Interviewer: The binder covers a mostly helical surface of a Flavobacterium cation-binding protein, where a small hydrophobic patch lies among many charged side chains.

The target's sequence is: MNLEKTLIKKENLGNLEKVLNSLHSDHQHSLELCWAIRVGIKQKIDPDRIKNYADWYYSNELAAHFEMEKEHIFPILGMENELVKKALTLQRKIKKHFTKNILIEKSLSRIEEDLEILIRFEERNIFAFIRNKMPSNQIIASLKNYSPEPNSQQWNDRFWQ

The starting minibinder, 63 residues long, is: MSGITLEELYDLWHANREFRFERRASLRENLPGDDWVDTFMEFQPSNDAIDDAIEALIEELLQ

Modelled complex:
Amino acid sequence: MNLEKTLIKKENLGNLEKVLNSLHSDHQHSLELCWAIRVGIKQKIDPDRIKNYADWYYSNELAAHFEMEKEHIFPILGMENELVKKALTLQRKIKKHFTKNILIEKSLSRIEEDLEILIRFEERNIFAFIRNKMPSNQIIASLKNYSPEPNSQQWNDRFWQ
Amino acid sequence: MSGITLEELYDLWHANREFRFERRASLRENLPGDDWVDTFMEFQPSNDAIDDAIEALIEELLQ
């Protein structure tokens, strides 16, 4: 039975690594949004064009990404963990900026900054630590049903290129 | 509109935005790896308070 325990442990670590790699791929798309906002503001692109891309990205990728992390990833460290609390605070700030209807260029600038910081913080201070942890059986069960699919849609108005 | 115009507030906001971006870039250049992230996060509450104040003044003038 030592072999069975070893195979289950190896399968569980493989499932976690697959999920973290999928989230890392999401982070690259988020960093592209950050870059697009930066370029758009600097080159004085119409803020509505930038906002349209940001809102599309939030609705199609980012909102689900935040929910996935809150439901399945952050509990690995625990919801009272200080690193998790910092990430959740940044997620709330970012969500709040998406709801702004005036001073769009300012809210976009805050989104760009907070989103990059959140991604770098998560990769450095959350994902790196949980890659080697043994999640609880409950967390492992929730991860087995996760089936990450890349967003195949592309944004057409690529003003930053 | 005593003392400051919307144009002046927008100019101040743009200047502050460029300052925050340059600060991020400077920290990234001068600290190893991603250490700059932790340092930048320590200053965010103060920087956010400045941005909030500018935004509140602009919103007041737009009423």

How do they fit together?

Designer: All the structures and outcomes here are computed, not measured. The binder's first helix presents arginines to the target's Glu112, Glu113 and Glu116. Its second helix lays hydrophobic side chains over the target's Ile117 and Phe121, with acidic residues reaching basic ones nearby. Each design is built on, and compared with, the best so far, the incumbent.

Interviewer: What does M41W do in the second helix?

Designer: Computed binding goes down. Met41 rests against the target's Lys86, Ile117 and Phe121, and tryptophan keeps all three while adding Leu90. The contacts don't explain the drop, though a rigid ring may fit less comfortably than flexible methionine.

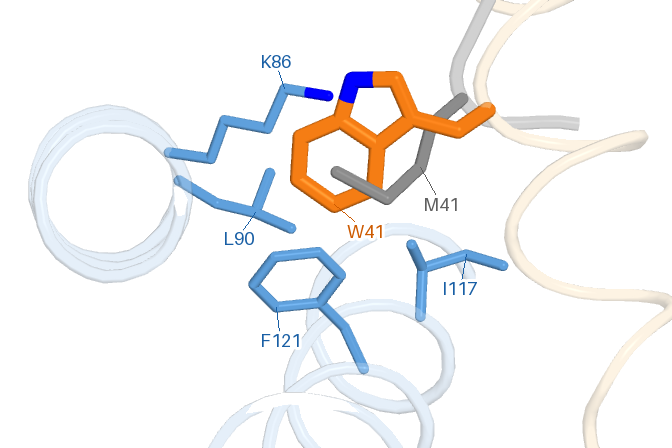
M41W, with the old side chain gray, the new one orange, and the target's Lys86, Leu90, Ile117 and Phe121 blue. Each close-up shows one of several predicted models, with close polar atoms joined by dashes; the discussion ignores those that don't recur across predictions.

Interviewer: And R17P, in the first helix?

Designer: Predicted affinity decreases sharply. Arg17 lies against the target's Ile41 and Ser109, whereas proline reaches only Ile41. Proline also lacks the backbone hydrogen bond donor a helix relies on, so it probably strains this one.

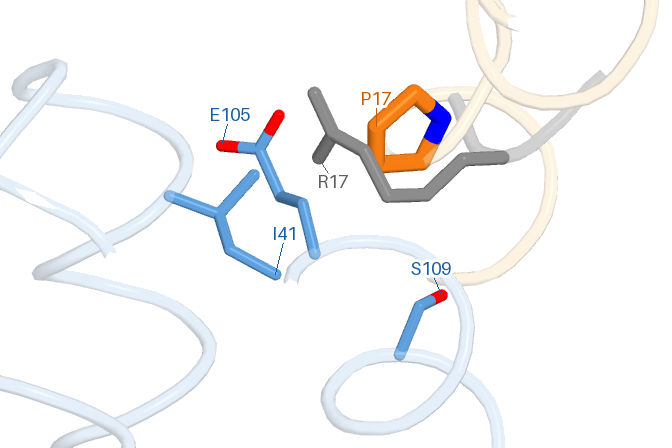
R17P beside the target's Ile41, Glu105 and Ser109.

Interviewer: What about R17L at the same position?

Designer: It outperforms the start in silico and becomes the incumbent. Leucine only grazes the target's Ile41, Glu105 and Ser109, so tighter packing is an unlikely reason. It may help by removing a positive charge near a partly basic surface while, unlike proline, supporting the helix.

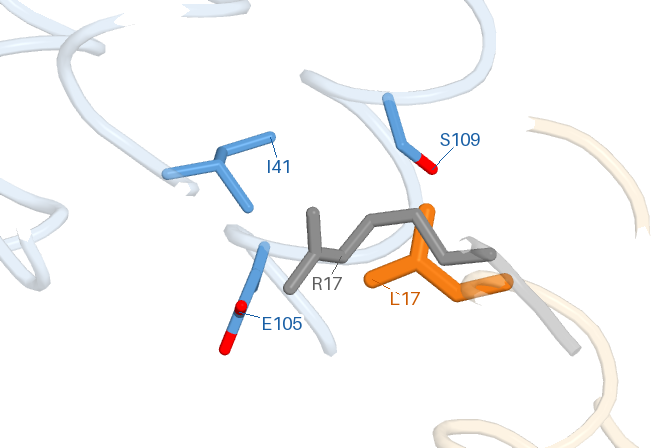
R17L with the target's Ile41, Glu105 and Ser109.

Interviewer: With Leu17 carried forward, how does R20Q fare, a turn along?

Designer: That design is less likely to bind, by the model. Arg20 forms a salt bridge with the target's Glu113, which neutral glutamine hardly reaches. Losing it seems to outweigh any relief of repulsion from the target's Arg110.

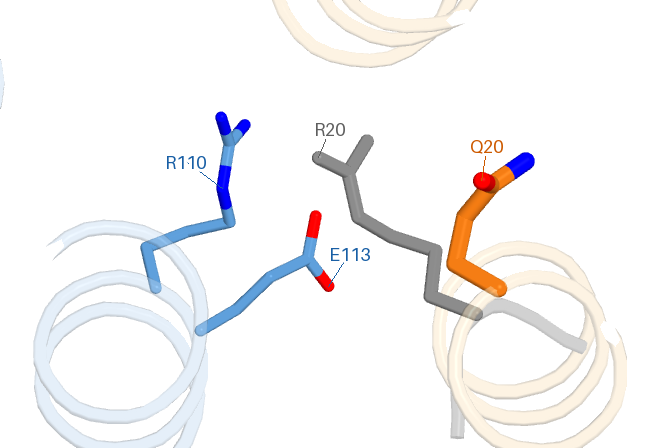
R20Q near the target's Arg110 and Glu113.

Interviewer: Suppose R20Y comes with D48E in the second helix?

Designer: Computed binding goes down steeply, and the binder has no reliable placement. In the incumbent, Arg20 pairs with the target's Glu113, and Asp48 with the target's Lys93 and Arg110. Either substitution could disturb that network, and this design cannot separate them.

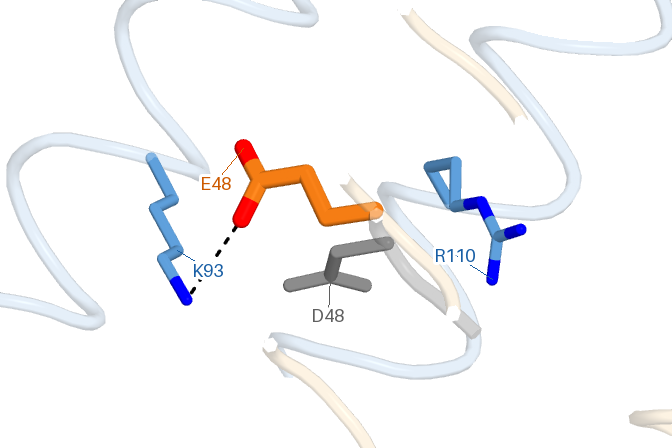
D48E with the target's Lys93 and Arg110.

Interviewer: How about R20K with M41I?

Designer: The pair underperforms badly in silico. Lys20 keeps the salt bridge to the target's Glu113. The binder's Ile41 still meets the target's Ile117 and Phe121 but loses Lys86. Such modest changes hardly explain so large a fall. Lysine's shorter reach or isoleucine's branching within a helix might contribute.

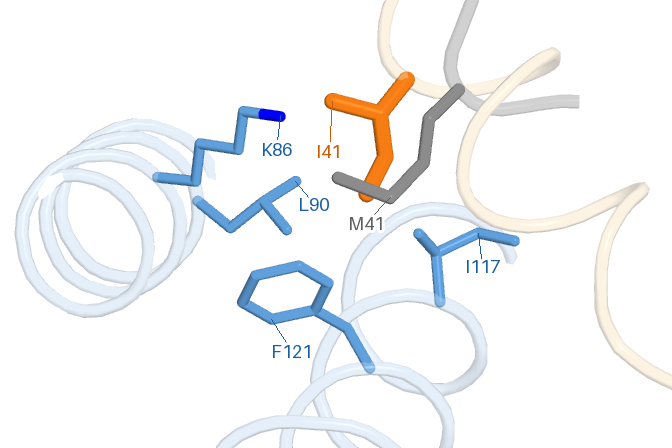
M41I among the target's Lys86, Leu90, Ile117 and Phe121.

Interviewer: And R20Y alone?

Designer: Predicted affinity decreases greatly, again without a dependable binding position. This substitution is therefore damaging even without D48E. Tyrosine cannot replace the salt bridge to the target's Glu113, and its bulk may be why it does worse than glutamine.

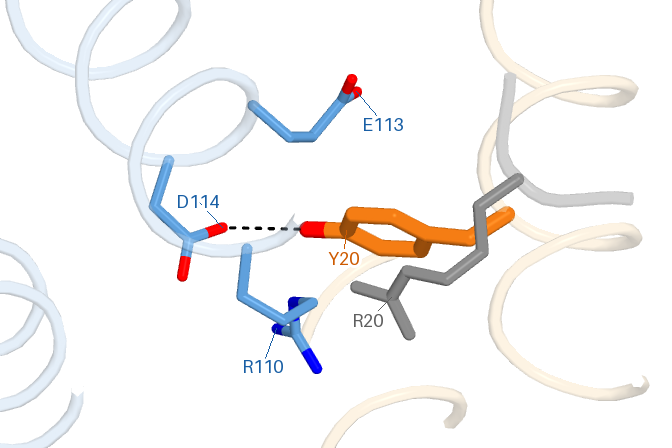
R20Y near the target's Arg110, Glu113 and Asp114.

Interviewer: What happens with D35A and D51Y, both in the second helix?

Designer: Computed binding goes down. Ala35 gives up a salt bridge to the target's Arg124. Tyr51 trades one with the target's Arg110 for packing against it and a hydrogen bond to the target's Ser109. Losing acidic partners for basic residues plausibly hurts, but I can't apportion the cost.

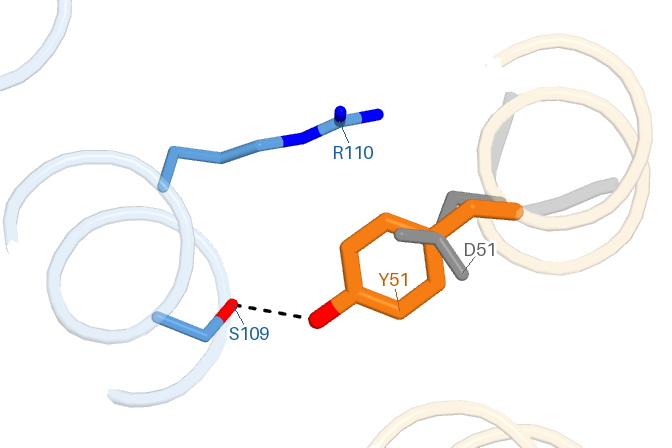
D51Y with the target's Ser109 and Arg110, the old binder laid onto the new pose.

Interviewer: And W13Y with F21I, in the first helix?

Designer: By the model, this design is less likely to bind. Trp13 lies against the target's Glu105 and Lys106, while tyrosine meets Leu103 and Lys106. Phe21 leans on the target's Arg38, whereas isoleucine merely brushes Ser109. Both side chains shrink, so either may cover the surface less well.

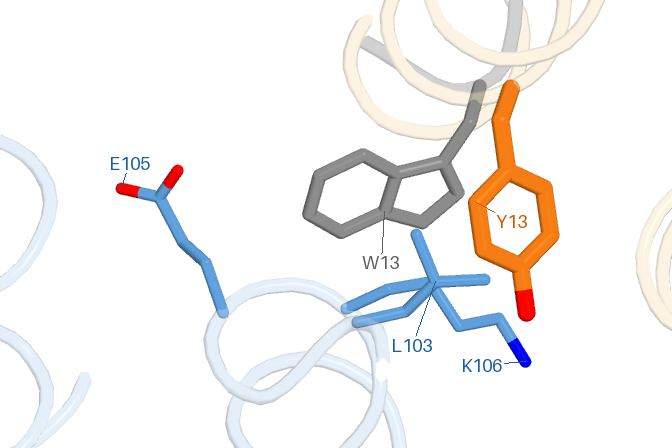
W13Y beside the target's Leu103, Glu105 and Lys106.

Interviewer: What do R24Y and E55Y do, one in each helix?

Designer: Predicted affinity decreases by a wide margin. Tyr24 still touches the target's Glu113 but loses arginine's salt bridges to Glu112 and Glu116. Tyr55 settles against the target's Lys100, Ile102 and Leu103, without glutamate's bridges to Lys100 and Lys106. Packing appears a poor exchange for these charge pairs, though neither substitution is isolated.

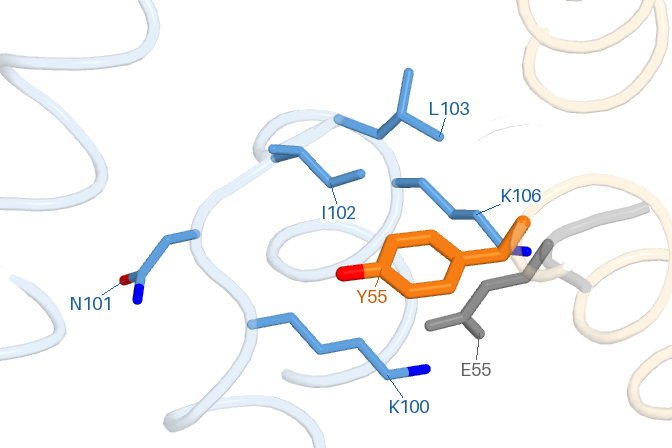
E55Y with the target's Lys100, Ile102, Leu103 and Lys106.

Interviewer: How does H14K fare in the first helix?

Designer: Computed binding is essentially unchanged, so the incumbent stays. His14 only skims the target's Glu105, and lysine finds no lasting partner. In this arrangement the position seems to contribute little.

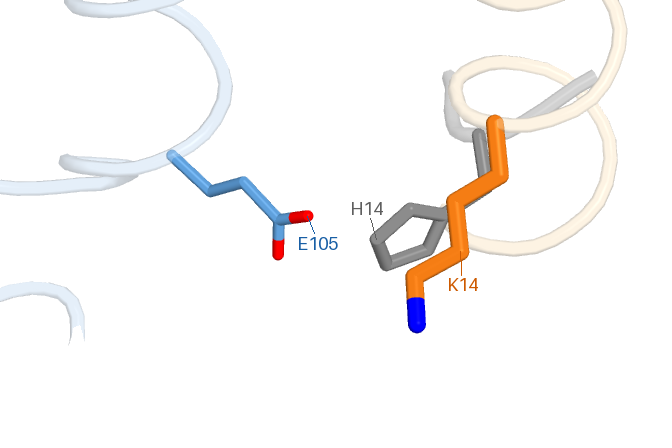
H14K near the target's Glu105.

Interviewer: And L62F, near the binder's C-terminus?

Designer: It underperforms in silico. Leu62 has marginal contact with the target's Ile102, and phenylalanine makes no consistent contact. Elsewhere, the binder's Gln44 loses a hydrogen bond to the target's Glu113, while its Asp52 gains a salt bridge to the target's Arg110. No clear cause emerges.

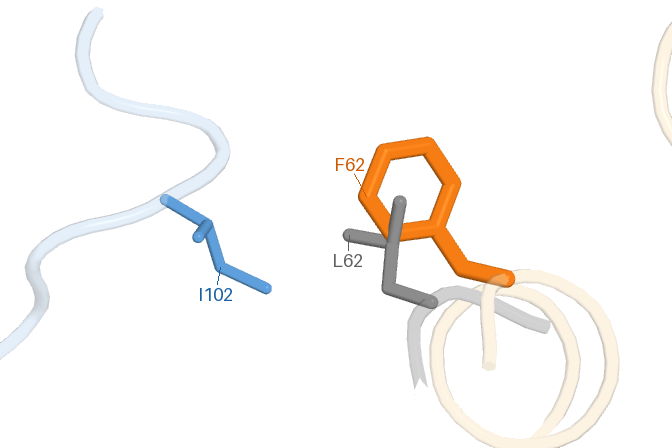
L62F near the target's Ile102.

Interviewer: What about W13R together with F40W in the second helix?

Designer: That design is far less likely to bind, by the model. Arg13 loses tryptophan's packing against the target's Glu105 and Lys106. Trp40 keeps phenylalanine's contacts with the target's Glu113 and Ile117 and adds a hydrogen bond to Glu113, but the binder's Gln44 loses its bond to the target's Asp114. Lost coverage at position 13 or crowding at 40 could be responsible.

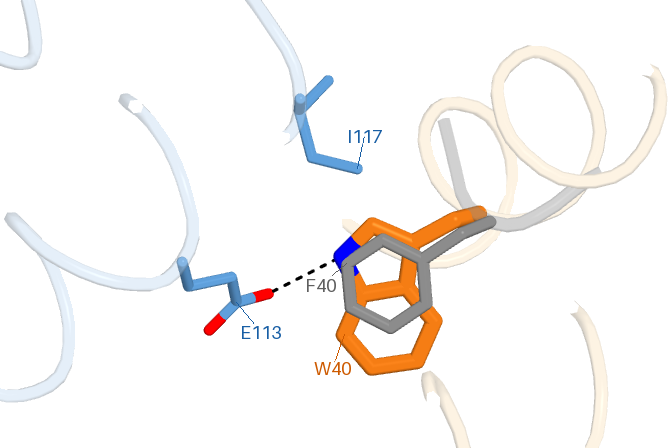
F40W with the target's Glu113 and Ile117.

Interviewer: What does R24E do?

Designer: Computed binding goes down drastically, and no convincing complex forms. Arg24 bridges to the target's Glu112 and Glu116 and lies along Glu113. Glutamate would face that acidic cluster with a like charge, presumably turning attraction into repulsion.

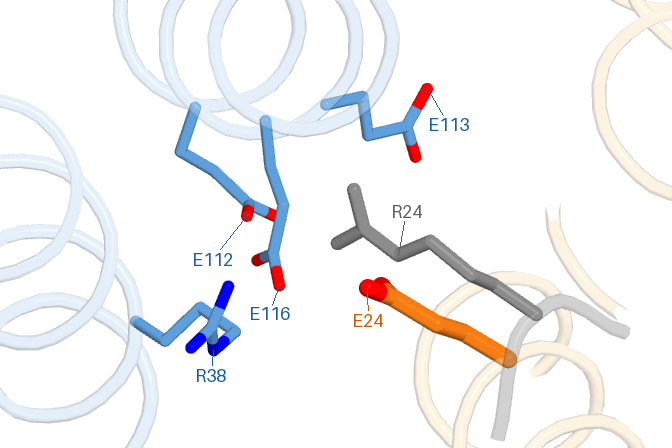
R24E with the target's Arg38, Glu112, Glu113 and Glu116.

Interviewer: And F40M with D51T?

Designer: Predicted affinity increases greatly, making this the incumbent. Met40 keeps phenylalanine's contact with the target's Ile117 but leaves Glu113. Thr51 rests against the target's Arg110, where aspartate forms a salt bridge. The binder also shifts: its Trp13 and His14 now meet the target's Ile41, with His14 hydrogen bonding to that backbone, while its Tyr10 leaves the target's Leu103. A flexible methionine may permit this reseating, but neither substitution can be credited alone.

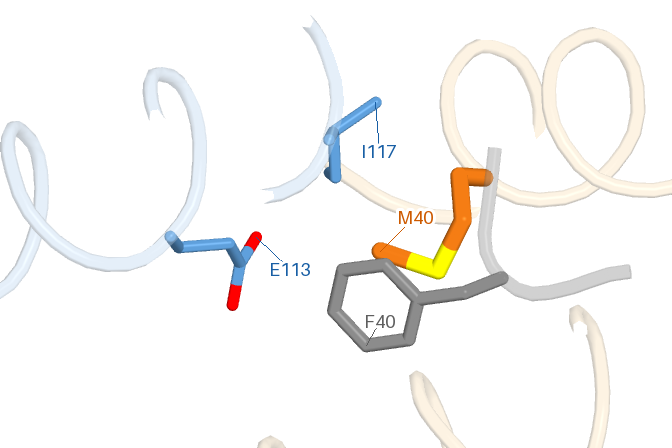
F40M with the target's Glu113 and Ile117.

Interviewer: Building on Leu17, Met40 and Thr51, what do R20P and R28Q do in the first helix?

Designer: They underperform severely in silico. Pro20 loses the salt bridge to the target's Glu113 and may distort the helix. Gln28 loses arginine's hold on the target's Glu116, Arg120 and Arg124 backbone. The binder moves, taking its Trp13 and His14 off the target's Ile41. Either substitution could drive the loss.

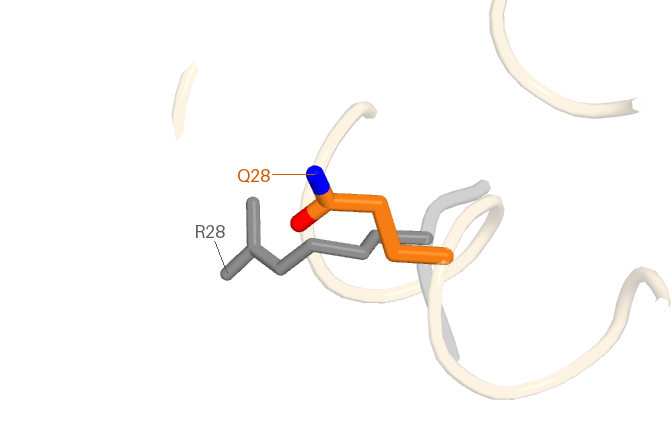
R28Q, with the old binder laid onto the new pose and no target residue close enough to draw.

Interviewer: How about Q44M, midway along the second helix?

Designer: Computed binding goes down. Gln44 hydrogen bonds to the target's Lys93, Glu113 and Asp114, whereas methionine offers only packing against Leu90, Lys93 and Ile117. The binder again shifts off the target's Ile41. This charged spot seems to prefer an amide that can both donate and accept hydrogen bonds.

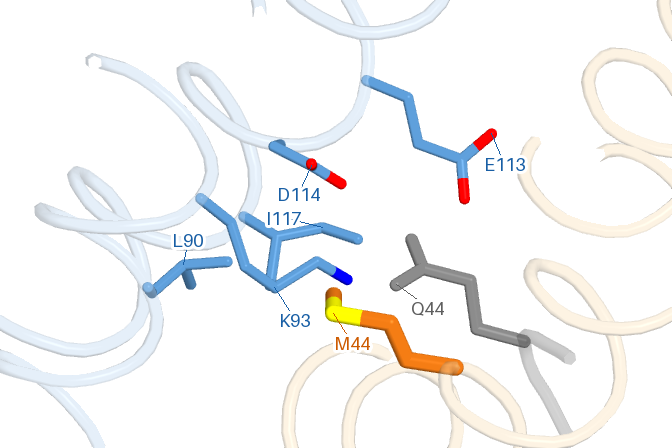
Q44M among the target's Leu90, Lys93, Glu113, Asp114 and Ile117.

Interviewer: And R24Y with M40D?

Designer: Predicted affinity decreases steeply, leaving no trustworthy pose. Tyrosine cannot reproduce Arg24's salt bridges to the target's Glu112, Glu113 and Glu116, and aspartate would put a charge where Met40 covers the target's Ile117. Both are plausible liabilities, with their shares unknown.

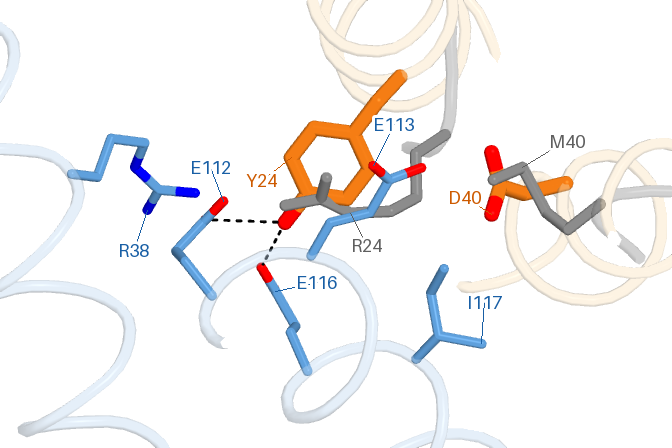
R24Y and M40D with the target's Arg38, Glu112, Glu113, Glu116 and Ile117.

Interviewer: Which design comes out best overall?

Designer: The one carrying R17L, F40M and D51T. It far outperforms the start in silico, and its interface is confidently predicted.

Its sequence is: MSGITLEELYDLWHANLEFRFERRASLRENLPGDDWVDTMMEFQPSNDAITDAIEALIEELLQ

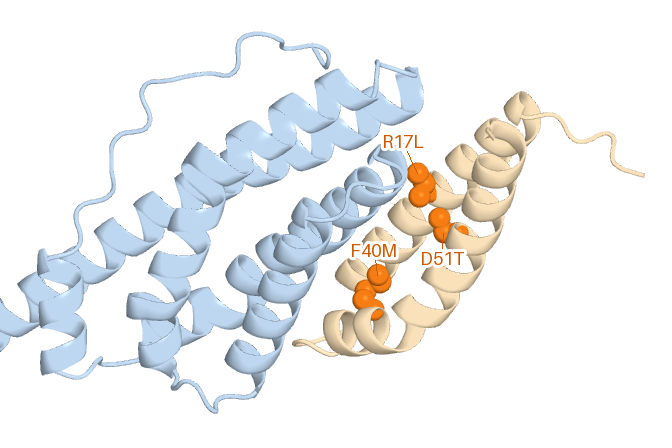
The whole final complex, with the target pale blue, the binder pale orange and side chains that differ from the start as orange spheres.

Interviewer: So what does this target want from a binder?

Designer: The predictions favor arginines at binder positions 20, 24 and 28, facing the target's Glu112, Glu113 and Glu116. Single substitutions support that at 20 and 24, while 28 is changed only in a pair. They also favor a polar Gln44 between the target's Lys93, Glu113 and Asp114.

The binder's hydrophobic Trp36, Val37 and Met40 cover the target's Ile117 and Phe121, with its Met41 alongside on the target's Leu90. Flexible methionine is preferred to tryptophan at 41, and Met40 is favored in combination with Thr51. On the first helix, leucine suits position 17, and the best design rests Trp13 and His14 on the target's Ile41. The binder's acidic Asp34 and Asp38 meet the target's Lys86, and its Asp48, Asp52 and Glu55 engage the target's Lys106 and Arg110 patch, though their individual contributions are untested.

The predictions argue against proline in the first helix, neutral or acidic replacements for the central arginines, and trading polar partnerships for bulk or hydrophobic packing.